# Side-chain swaps in a minibinder against a DUF2760 domain-containing protein

The starting design is a 64-residue minibinder modelled against a DUF2760 domain-containing protein from Planctomycetota. Its first helix provides most of the interface, with its second helix alongside. All structures and binding outcomes here come from computation rather than measurement.

Target: MRLLLAVRCFFGVLFNGAFAERVQLLSSPAAEEQPPQRAPAAETAPPPAPPAPKRSDAISLLATLQREARFVDIVSEPLDGYSDAQVGAATREVLTDCGKVIRRMFALKPLVDSPEGESLEVPADYSSGRYRLTGNVSKPLPASGALLHAGWEATRCDLPAWTGGEEAALVIAPAEIEIA

Starting design: LHNTIYSILQFNYRKIRRRLRRRAAAGDEDAEEDNARDRRRLAEIEAAMAQFIRQYEEEERRRQ

Predicted starting complex, target first:
């Protein structure tokens, strides 16, 4: 209904000078003052505007990876029918561009600043949220172990703000339609 | 030719071409290594796209 009203106003402006004059008056900042100074018996302040719609950071990340690198397209494509050269040529730049996005947003660093393979001591009070132990885990701690993977930690979390409407909050990428 | 991988190859090709033009316009003194890498990547992409074109042409001949 509201879209139809907006369309009617547009056509009215194009085809009717009197209607265009009325639309212009409605859109002009009211030069007319409010009625004589309102007595502030009851507050006349408008209610606060509702918060802008928000989008999950997960959707924002996918949308950015798709826009800048075609990430969702390539991970969604079955690869069985392509040669290794075709996959390699496509995937090399996709991964490079995904890396740029991820570095820009998260500024990743290794969780452990030691070479992989290095022997490290694991204290008895280690954080299981930061370290995962494998192998002979029945040994009492502290114990020595080899660093198998340094891990990753974000030092920043800067995702783009959502400026679209709630109806598009889950859209990773818009459909693209060419009008004949 | 309506193919996702071919479309990604075209997308990559345009981005690398644009990157090369940008560096040429900026006069980047350290650009030769980056330009050589990008020209090599363009050649890889061109070869991959040519393979798609050969497949399409073979299918057209088979239908005739």
């Amino acid at each position: 209904m509201r879209l139809l009203l907006a369309v009617r106003c547009f056509f009215g402006v194009l085809f009717n000078g009197a209607f265009a004059e009325r639309v212009q008056l409605l859109s002009s900042p009211a030069a007319e003052e409010q009625p004589p100074q309102r007595a502030p018996a009851a507050e006349t302040a408008p209610p606060p505007a509702p918060p802008a719609p928000k989008r999950s950071d997960a959707i924002s990340l996918l949308a950015t990876l798709q826009r800048e690198a075609r990430f969702v397209d390539i991970v969604s494509e079955p690869l069985d029918g392509y040669s290794d050269a075709q996959v390699g040529a496509a995937t090399r730049e996709v991964l490079t561009d995904c890396g740029k996005v991820i570095r820009r947003m998260f500024a990743l660093k290794p969780l452990v600043d030691s070479p992989e393979g290095e022997s490290l001591e694991v204290p008895a009070d280690y954080s299981s949220g930061r370290y995962r132990l494998t192998g002979n885990v029945s040994k009492p701690l502290p114990a020595s172990g080899a660093l198998l993977h340094a891990g990753w930690e974000a030092t920043r979390c800067d995702l783009p703000a959502w400026t679209g409407g709630e109806e598009a909050a889950l859209v990773i990428a818009p459909a693209e339609i060419e009008i004949a | 030719l309506h193919n996702t991988i071919y479309s990604i190859l075209q997308f990559n090709y345009r981005k690398i071409r644009r990157r090369l033009r940008r560096r040429a316009a900026a006069g980047d003194e350290d650009a030769e290594e980056d330009n050589a890498r990008d020209r090599r990547r363009l050649a890889e992409i061109e070869a991959a796209m040519a393979q798609f074109i050969r497949q399409y042409e073979e299918e057209e001949r088979r239908r005739q």

On helix 1, binder I5, I8 and L9 cover a patch formed by target I74, Y82, A89 and A90, while binder K15 and R19 pair with target D97 and E93. Helix 2 meets target Q86 and R92. Each trial swaps binder residues in the parent sequence, the best design up to that point.

## Trial 1: I8→Y + F11→L + R41→N

In the I8→Y + F11→L + R41→N variant, predicted binding is weaker than in the parent sequence, which is kept. No reliable pose emerges. Binder I8 sits among target R70, D73, I74 and A90, where tyrosine may be too bulky, although the other swaps could also contribute.

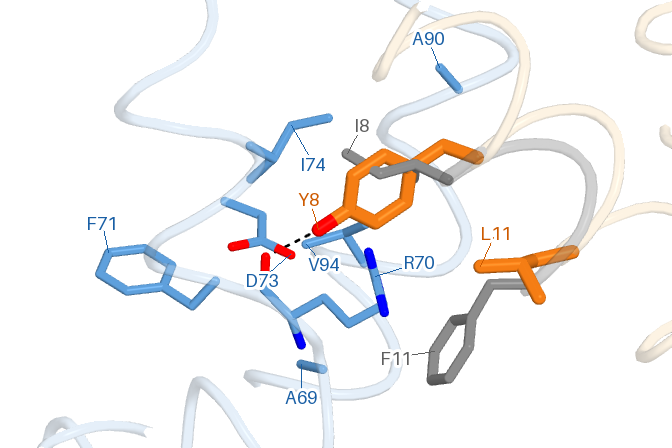
I8→Y and F11→L near target R70, I74 and A90, with old side chains gray, new ones orange and target residues blue. Dashes in these pictures mark polar contacts in a single prediction; only those that persist from model to model count as bonds in the text.

## Trial 2: I5→W + I8→D + K15→Y

I5→W + I8→D + K15→Y pushes predicted binding sharply downward, and the swaps are dropped. The placement is uncertain. Plausibly, aspartate brings an unwelcome charge next to target D73, while tyrosine cannot replace binder K15's salt bridge to target D97.

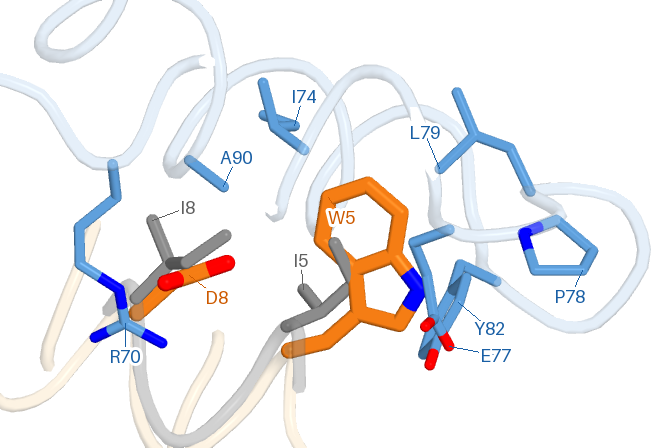
I5→W and I8→D laid onto the parent's pose, near target R70, I74 and Y82.

## Trial 3: I5→V + R41→K

Our calculations indicate that I5→V + R41→K is roughly neutral toward complex formation, so the parent sequence stands. The smaller valine still touches target Y82 but not E77. Lysine keeps the salt bridge to target E93 and avoids the like-charged R92, while binder R19 loses its own bridge. These effects may cancel.

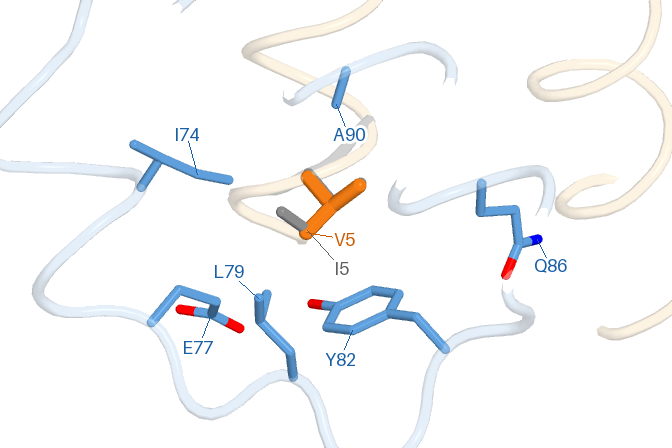
I5→V beside target I74, E77 and Y82.

## Trial 4: E29→D + D34→E + Q51→E

E29→D + D34→E + Q51→E leaves predicted affinity about as it is and is not retained. Binder positions 29 and 34 have no lasting target contact. Glutamate 51 gives up a hydrogen bond to target S83 and only grazes Q86, suggesting that these contacts contribute little.

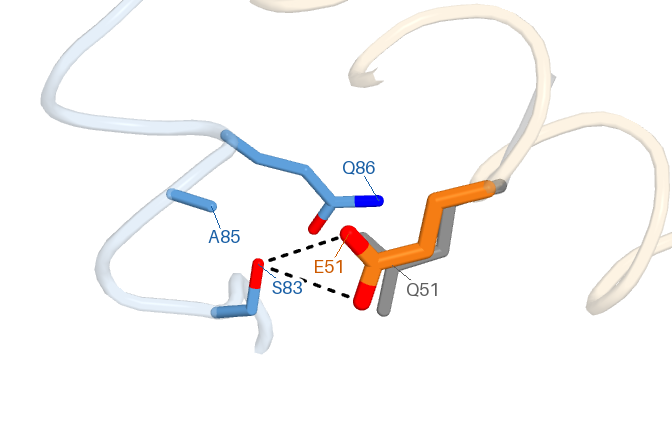
Q51→E beside target S83, A85 and Q86.

## Trial 5: I5→L + F11→W + R41→Q + F52→L

Benchmarked against the parent sequence, I5→L + F11→W + R41→Q + F52→L ranks higher for predicted binding and replaces it. Leucine 5 trades target E77 for Q86 and A90, still touching Y82. Glutamine 41 hydrogen-bonds to target E93 without placing a positive charge beside R92. Tryptophan 11 and leucine 52 keep their predecessors' partners. Packing and charge relief may both help, but no swap is isolated.

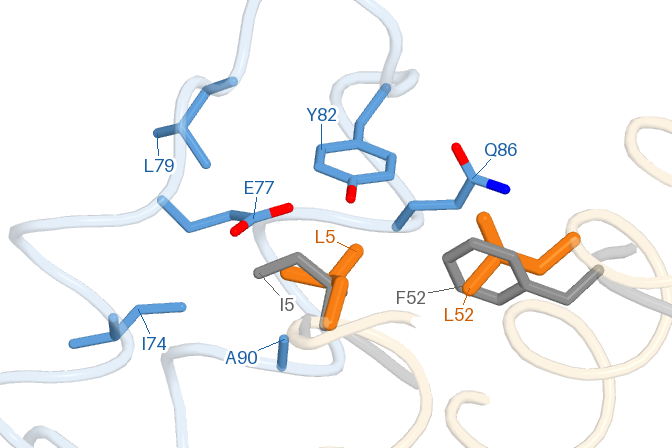
I5→L and F52→L around target Y82, Q86 and A90.

## Trial 6: N3→S + S7→D + Q55→E

In the N3→S + S7→D + Q55→E variant, the modelled association is weaker, and the parent sequence stays. Serine 3 preserves the hydrogen bond to target Y82, but aspartate 7 keeps only the backbone bond with target R70. Glutamate 55 loses its bond to target Q86, as does binder Q51 to target S83. The thinner polar network in this combination may explain the decline.

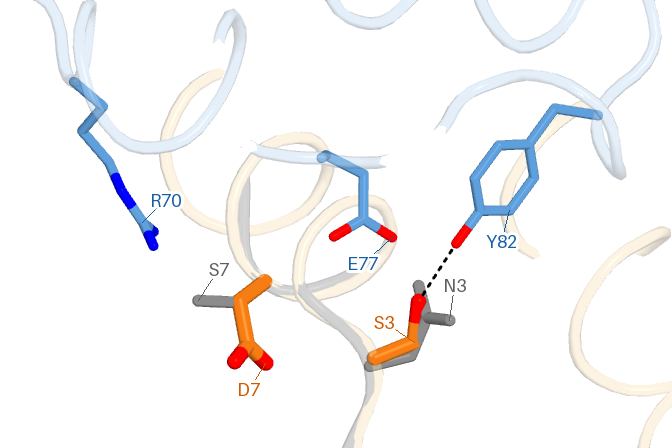
S7→D and N3→S near target R70, E77 and Y82.

## Trial 7: H2→N + L9→M + Q51→S

H2→N + L9→M + Q51→S moves predicted binding upward and is carried forward. Methionine covers target A89 and A90 as leucine did, serine retains a hydrogen bond to target Q86, and position 2 stays uninvolved. Binder N3 now rests against target Y82, and binder Q55 bonds to the backbone of target G81, so the benefit may be indirect.

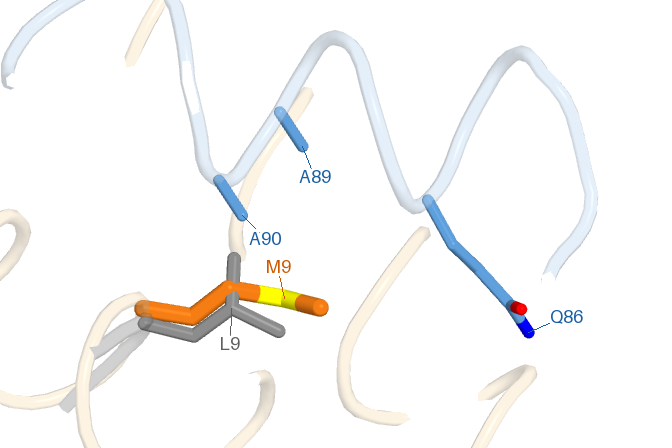
L9→M beside target Q86, A89 and A90.

## Trial 8: N12→K + E44→Q

The calculations indicate that N12→K + E44→Q strongly disfavors complex formation, and the pair is discarded. Lysine gains salt bridges to target E93 and D97, but approaches the positive K100 and forfeits asparagine's hydrogen bond to the A90 backbone. Neutral glutamine loses the salt bridge to target R92. The new ion pairs apparently cannot compensate.

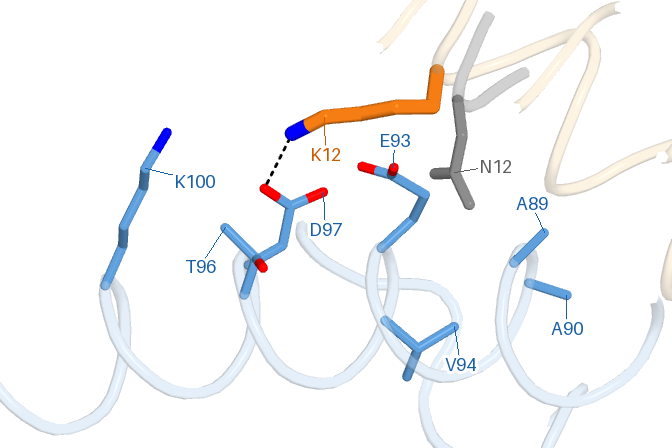
N12→K among target A90, E93, D97 and K100.

## Trial 9: E44→F + I45→L + Q55→T

E44→F + I45→L + Q55→T weakens predicted affinity, leaving the parent sequence in place. Phenylalanine cannot pair with target R92 and scarcely reaches A89, which leucine 45 still touches. The shorter threonine loses hydrogen bonds to target G81 and Q86. A second decline without binder E44 suggests that its charge matters.

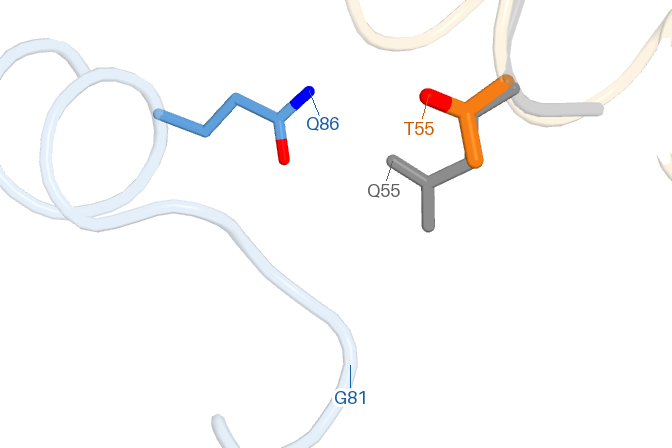
Q55→T near target G81 and Q86.

## Trial 10: L5→M + W11→F + K15→L

Against the parent sequence, L5→M + W11→F + K15→L ranks far lower for predicted binding and is set aside. Methionine spreads further, reaching target I74, E77 and V87, whereas phenylalanine keeps only target R70. Leucine 15 rests on target E93 but loses both the D97 salt bridge and the hydrogen bond to the E68 backbone, a likely cost.

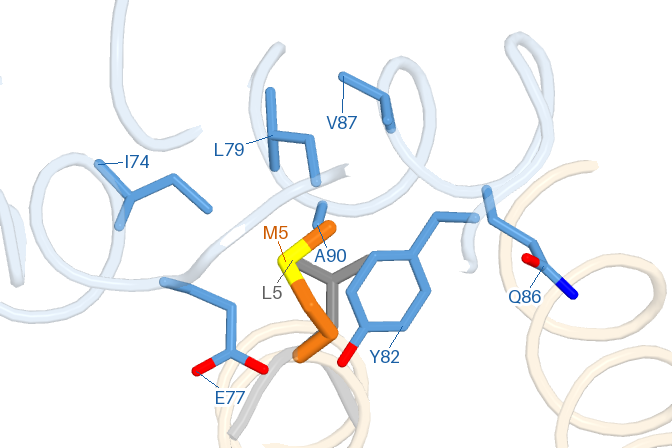
L5→M among target I74, Y82, V87 and A90.

## Trial 11: L5→Y + K15→E + S51→A

In the L5→Y + K15→E + S51→A variant, predicted binding is much weaker, so nothing is carried forward. The complex cannot be modelled reliably. Glutamate would face the like-charged target D97, tyrosine may crowd the site beside target Y82, and alanine has no hydroxyl for target Q86.

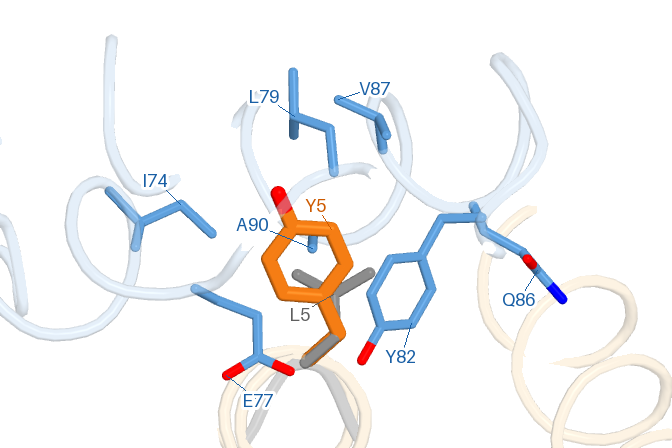
L5→Y among target I74, Y82, Q86 and A90.

## Trial 12: N3→S + S7→D + E29→P

N3→S + S7→D + E29→P pushes predicted binding upward, giving a new parent sequence. Serine bonds to target Y82, and aspartate now forms a salt bridge with target R70. Binder L5 leaves target Q86 for I74, E77 and V87, while proline 29 makes no steady contact. The first two swaps also appeared in trial 6, so their effect seems to depend on the surrounding sequence.

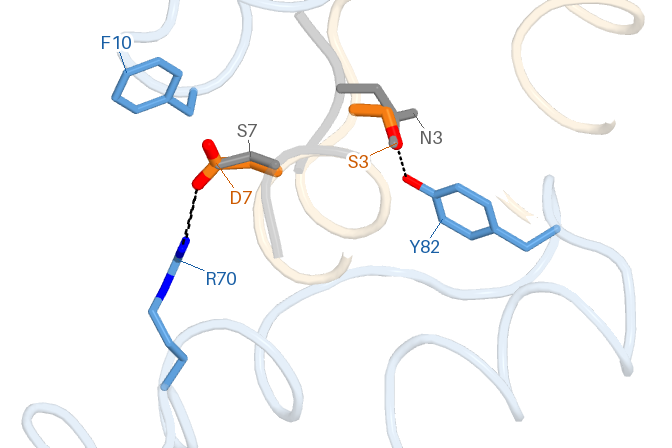
N3→S and S7→D near target F10, R70 and Y82, with the old binder laid onto the new pose.

## Trial 13: L5→G + N12→L + L52→R

Our calculations indicate that L5→G + N12→L + L52→R heavily disfavors complex formation, and the parent sequence is retained. No trustworthy pose is found. Glycine removes a well-packed side chain, leucine cannot hydrogen-bond to target A90 as asparagine did, and arginine introduces charge where leucine met target Y82. Any of these could contribute.

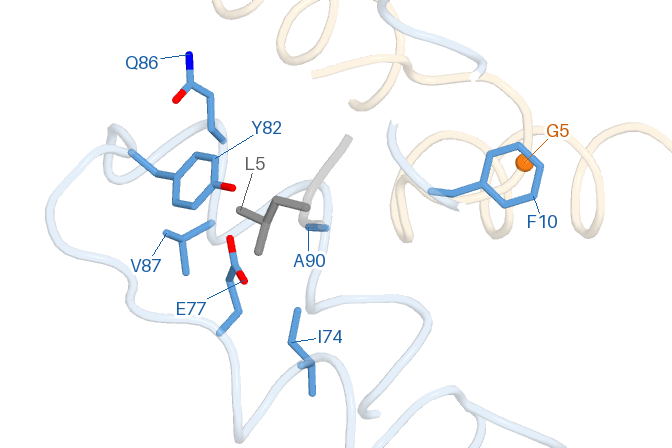
L5→G laid onto the parent's pose, near target I74, Y82, V87 and A90.

## Trial 14: R14→P + Q55→E

R14→P + Q55→E improves predicted affinity and is adopted. Glutamate keeps the hydrogen bond to target Q86 but not G81. Proline has no steady target contact, though it may distort helix 1: binder N12 and K15 lose their bonds to the target backbone, and binder W11 leaves target E68. Binder T4, L5 and I45 gain packing on target D73, L79 and A89, respectively. These mixed changes do not clearly explain the improvement.

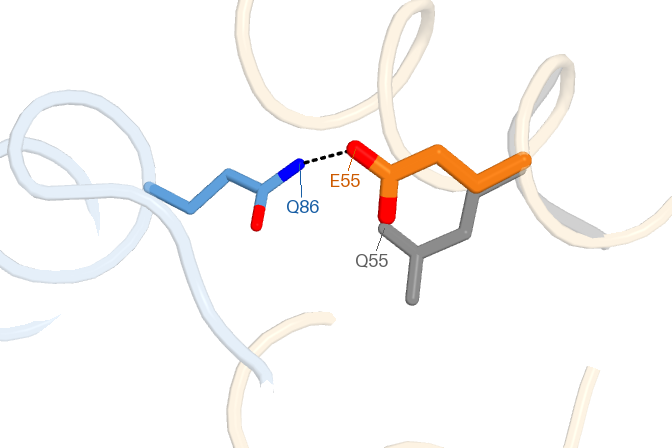
Q55→E beside target Q86, with the old binder laid onto the new pose.

## Trial 15: E44→K + A48→L

Compared with the parent sequence, E44→K + A48→L ranks far lower for predicted binding and is dropped. Lysine turns the attraction to target R92 into like-charge proximity, and leucine adds bulk against target Q86. The binder shifts, losing hydrogen bonds to target Y82 and E93, perhaps through repulsion, crowding or both.

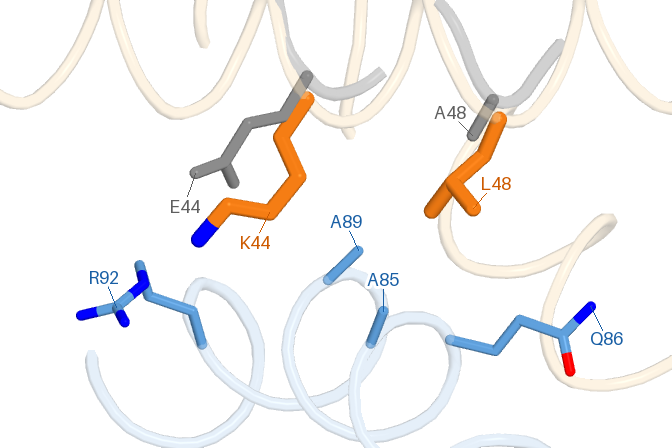
A48→L and E44→K near target Q86, A89 and R92, with the old binder laid onto the new pose.

## Trial 16: W11→R + I16→L + D34→E + A48→G

In the W11→R + I16→L + D34→E + A48→G variant, predicted binding is far weaker, and the parent sequence holds. The pose is unresolved. Arginine would replace an aromatic ring with positive charge beside target R70, and glycine may loosen helix 2 at target Q86. The swaps at 16 and 34 are chemically milder.

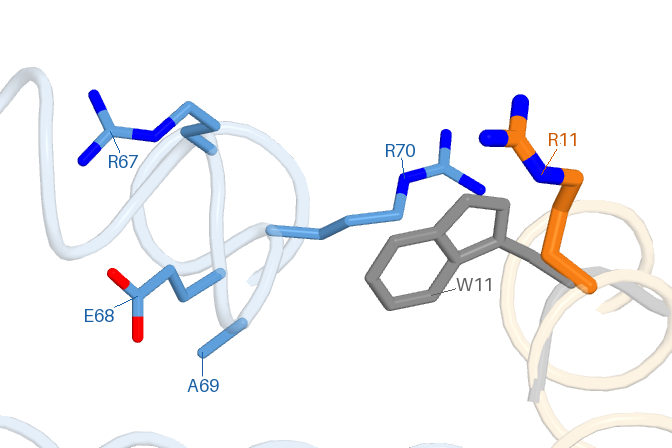
W11→R near target R67, E68, A69 and R70.

## What the target favors

The best design combines trials 5, 7, 12 and 14. It ranks far above the start in predicted binding, and its interface is modelled with confidence.

Final design: LNSTLYDIMQWNYPKIRRRLRRRAAAGDPDAEEDNARDRRQLAEIEAAMASLIREYEEEERRRQ

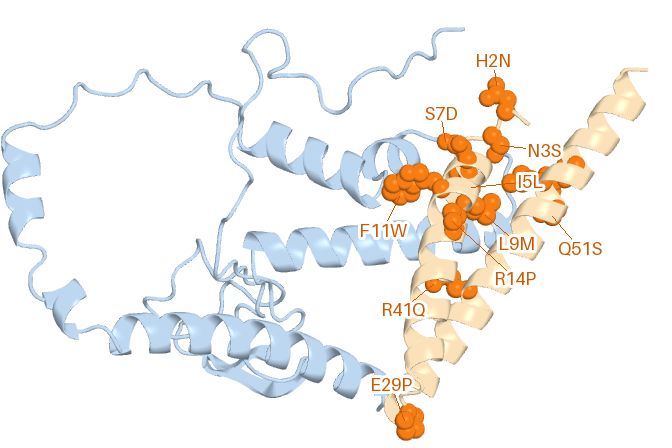
The final complex, with the target pale blue, the binder pale orange and side chains that differ from the start as orange spheres.

Because swaps came in groups, individual preferences remain inferences. The predictions favor a nonpolar core on helix 1: leucine at binder position 5 against target I74, L79, Y82, V87 and A90, isoleucine at 8, methionine at 9 over target A89 and A90, and an aromatic ring at 11 against target A69 and R70.

Around this core, they favor complementary charges: binder K15 with target D97, binder E44 with target R92 and, in the right context, binder D7 with target R70. Neutral amides at binder positions 12 and 41 suit target E93, and a small alanine at 48 and leucine at 52 suit target Q86.

Every variant replacing binder I8, N12, K15, E44 or A48 is predicted to bind less well. The calculations particularly discourage charge reversal at 15 or 44, large rings or glycine at 5, and positive charge at 11.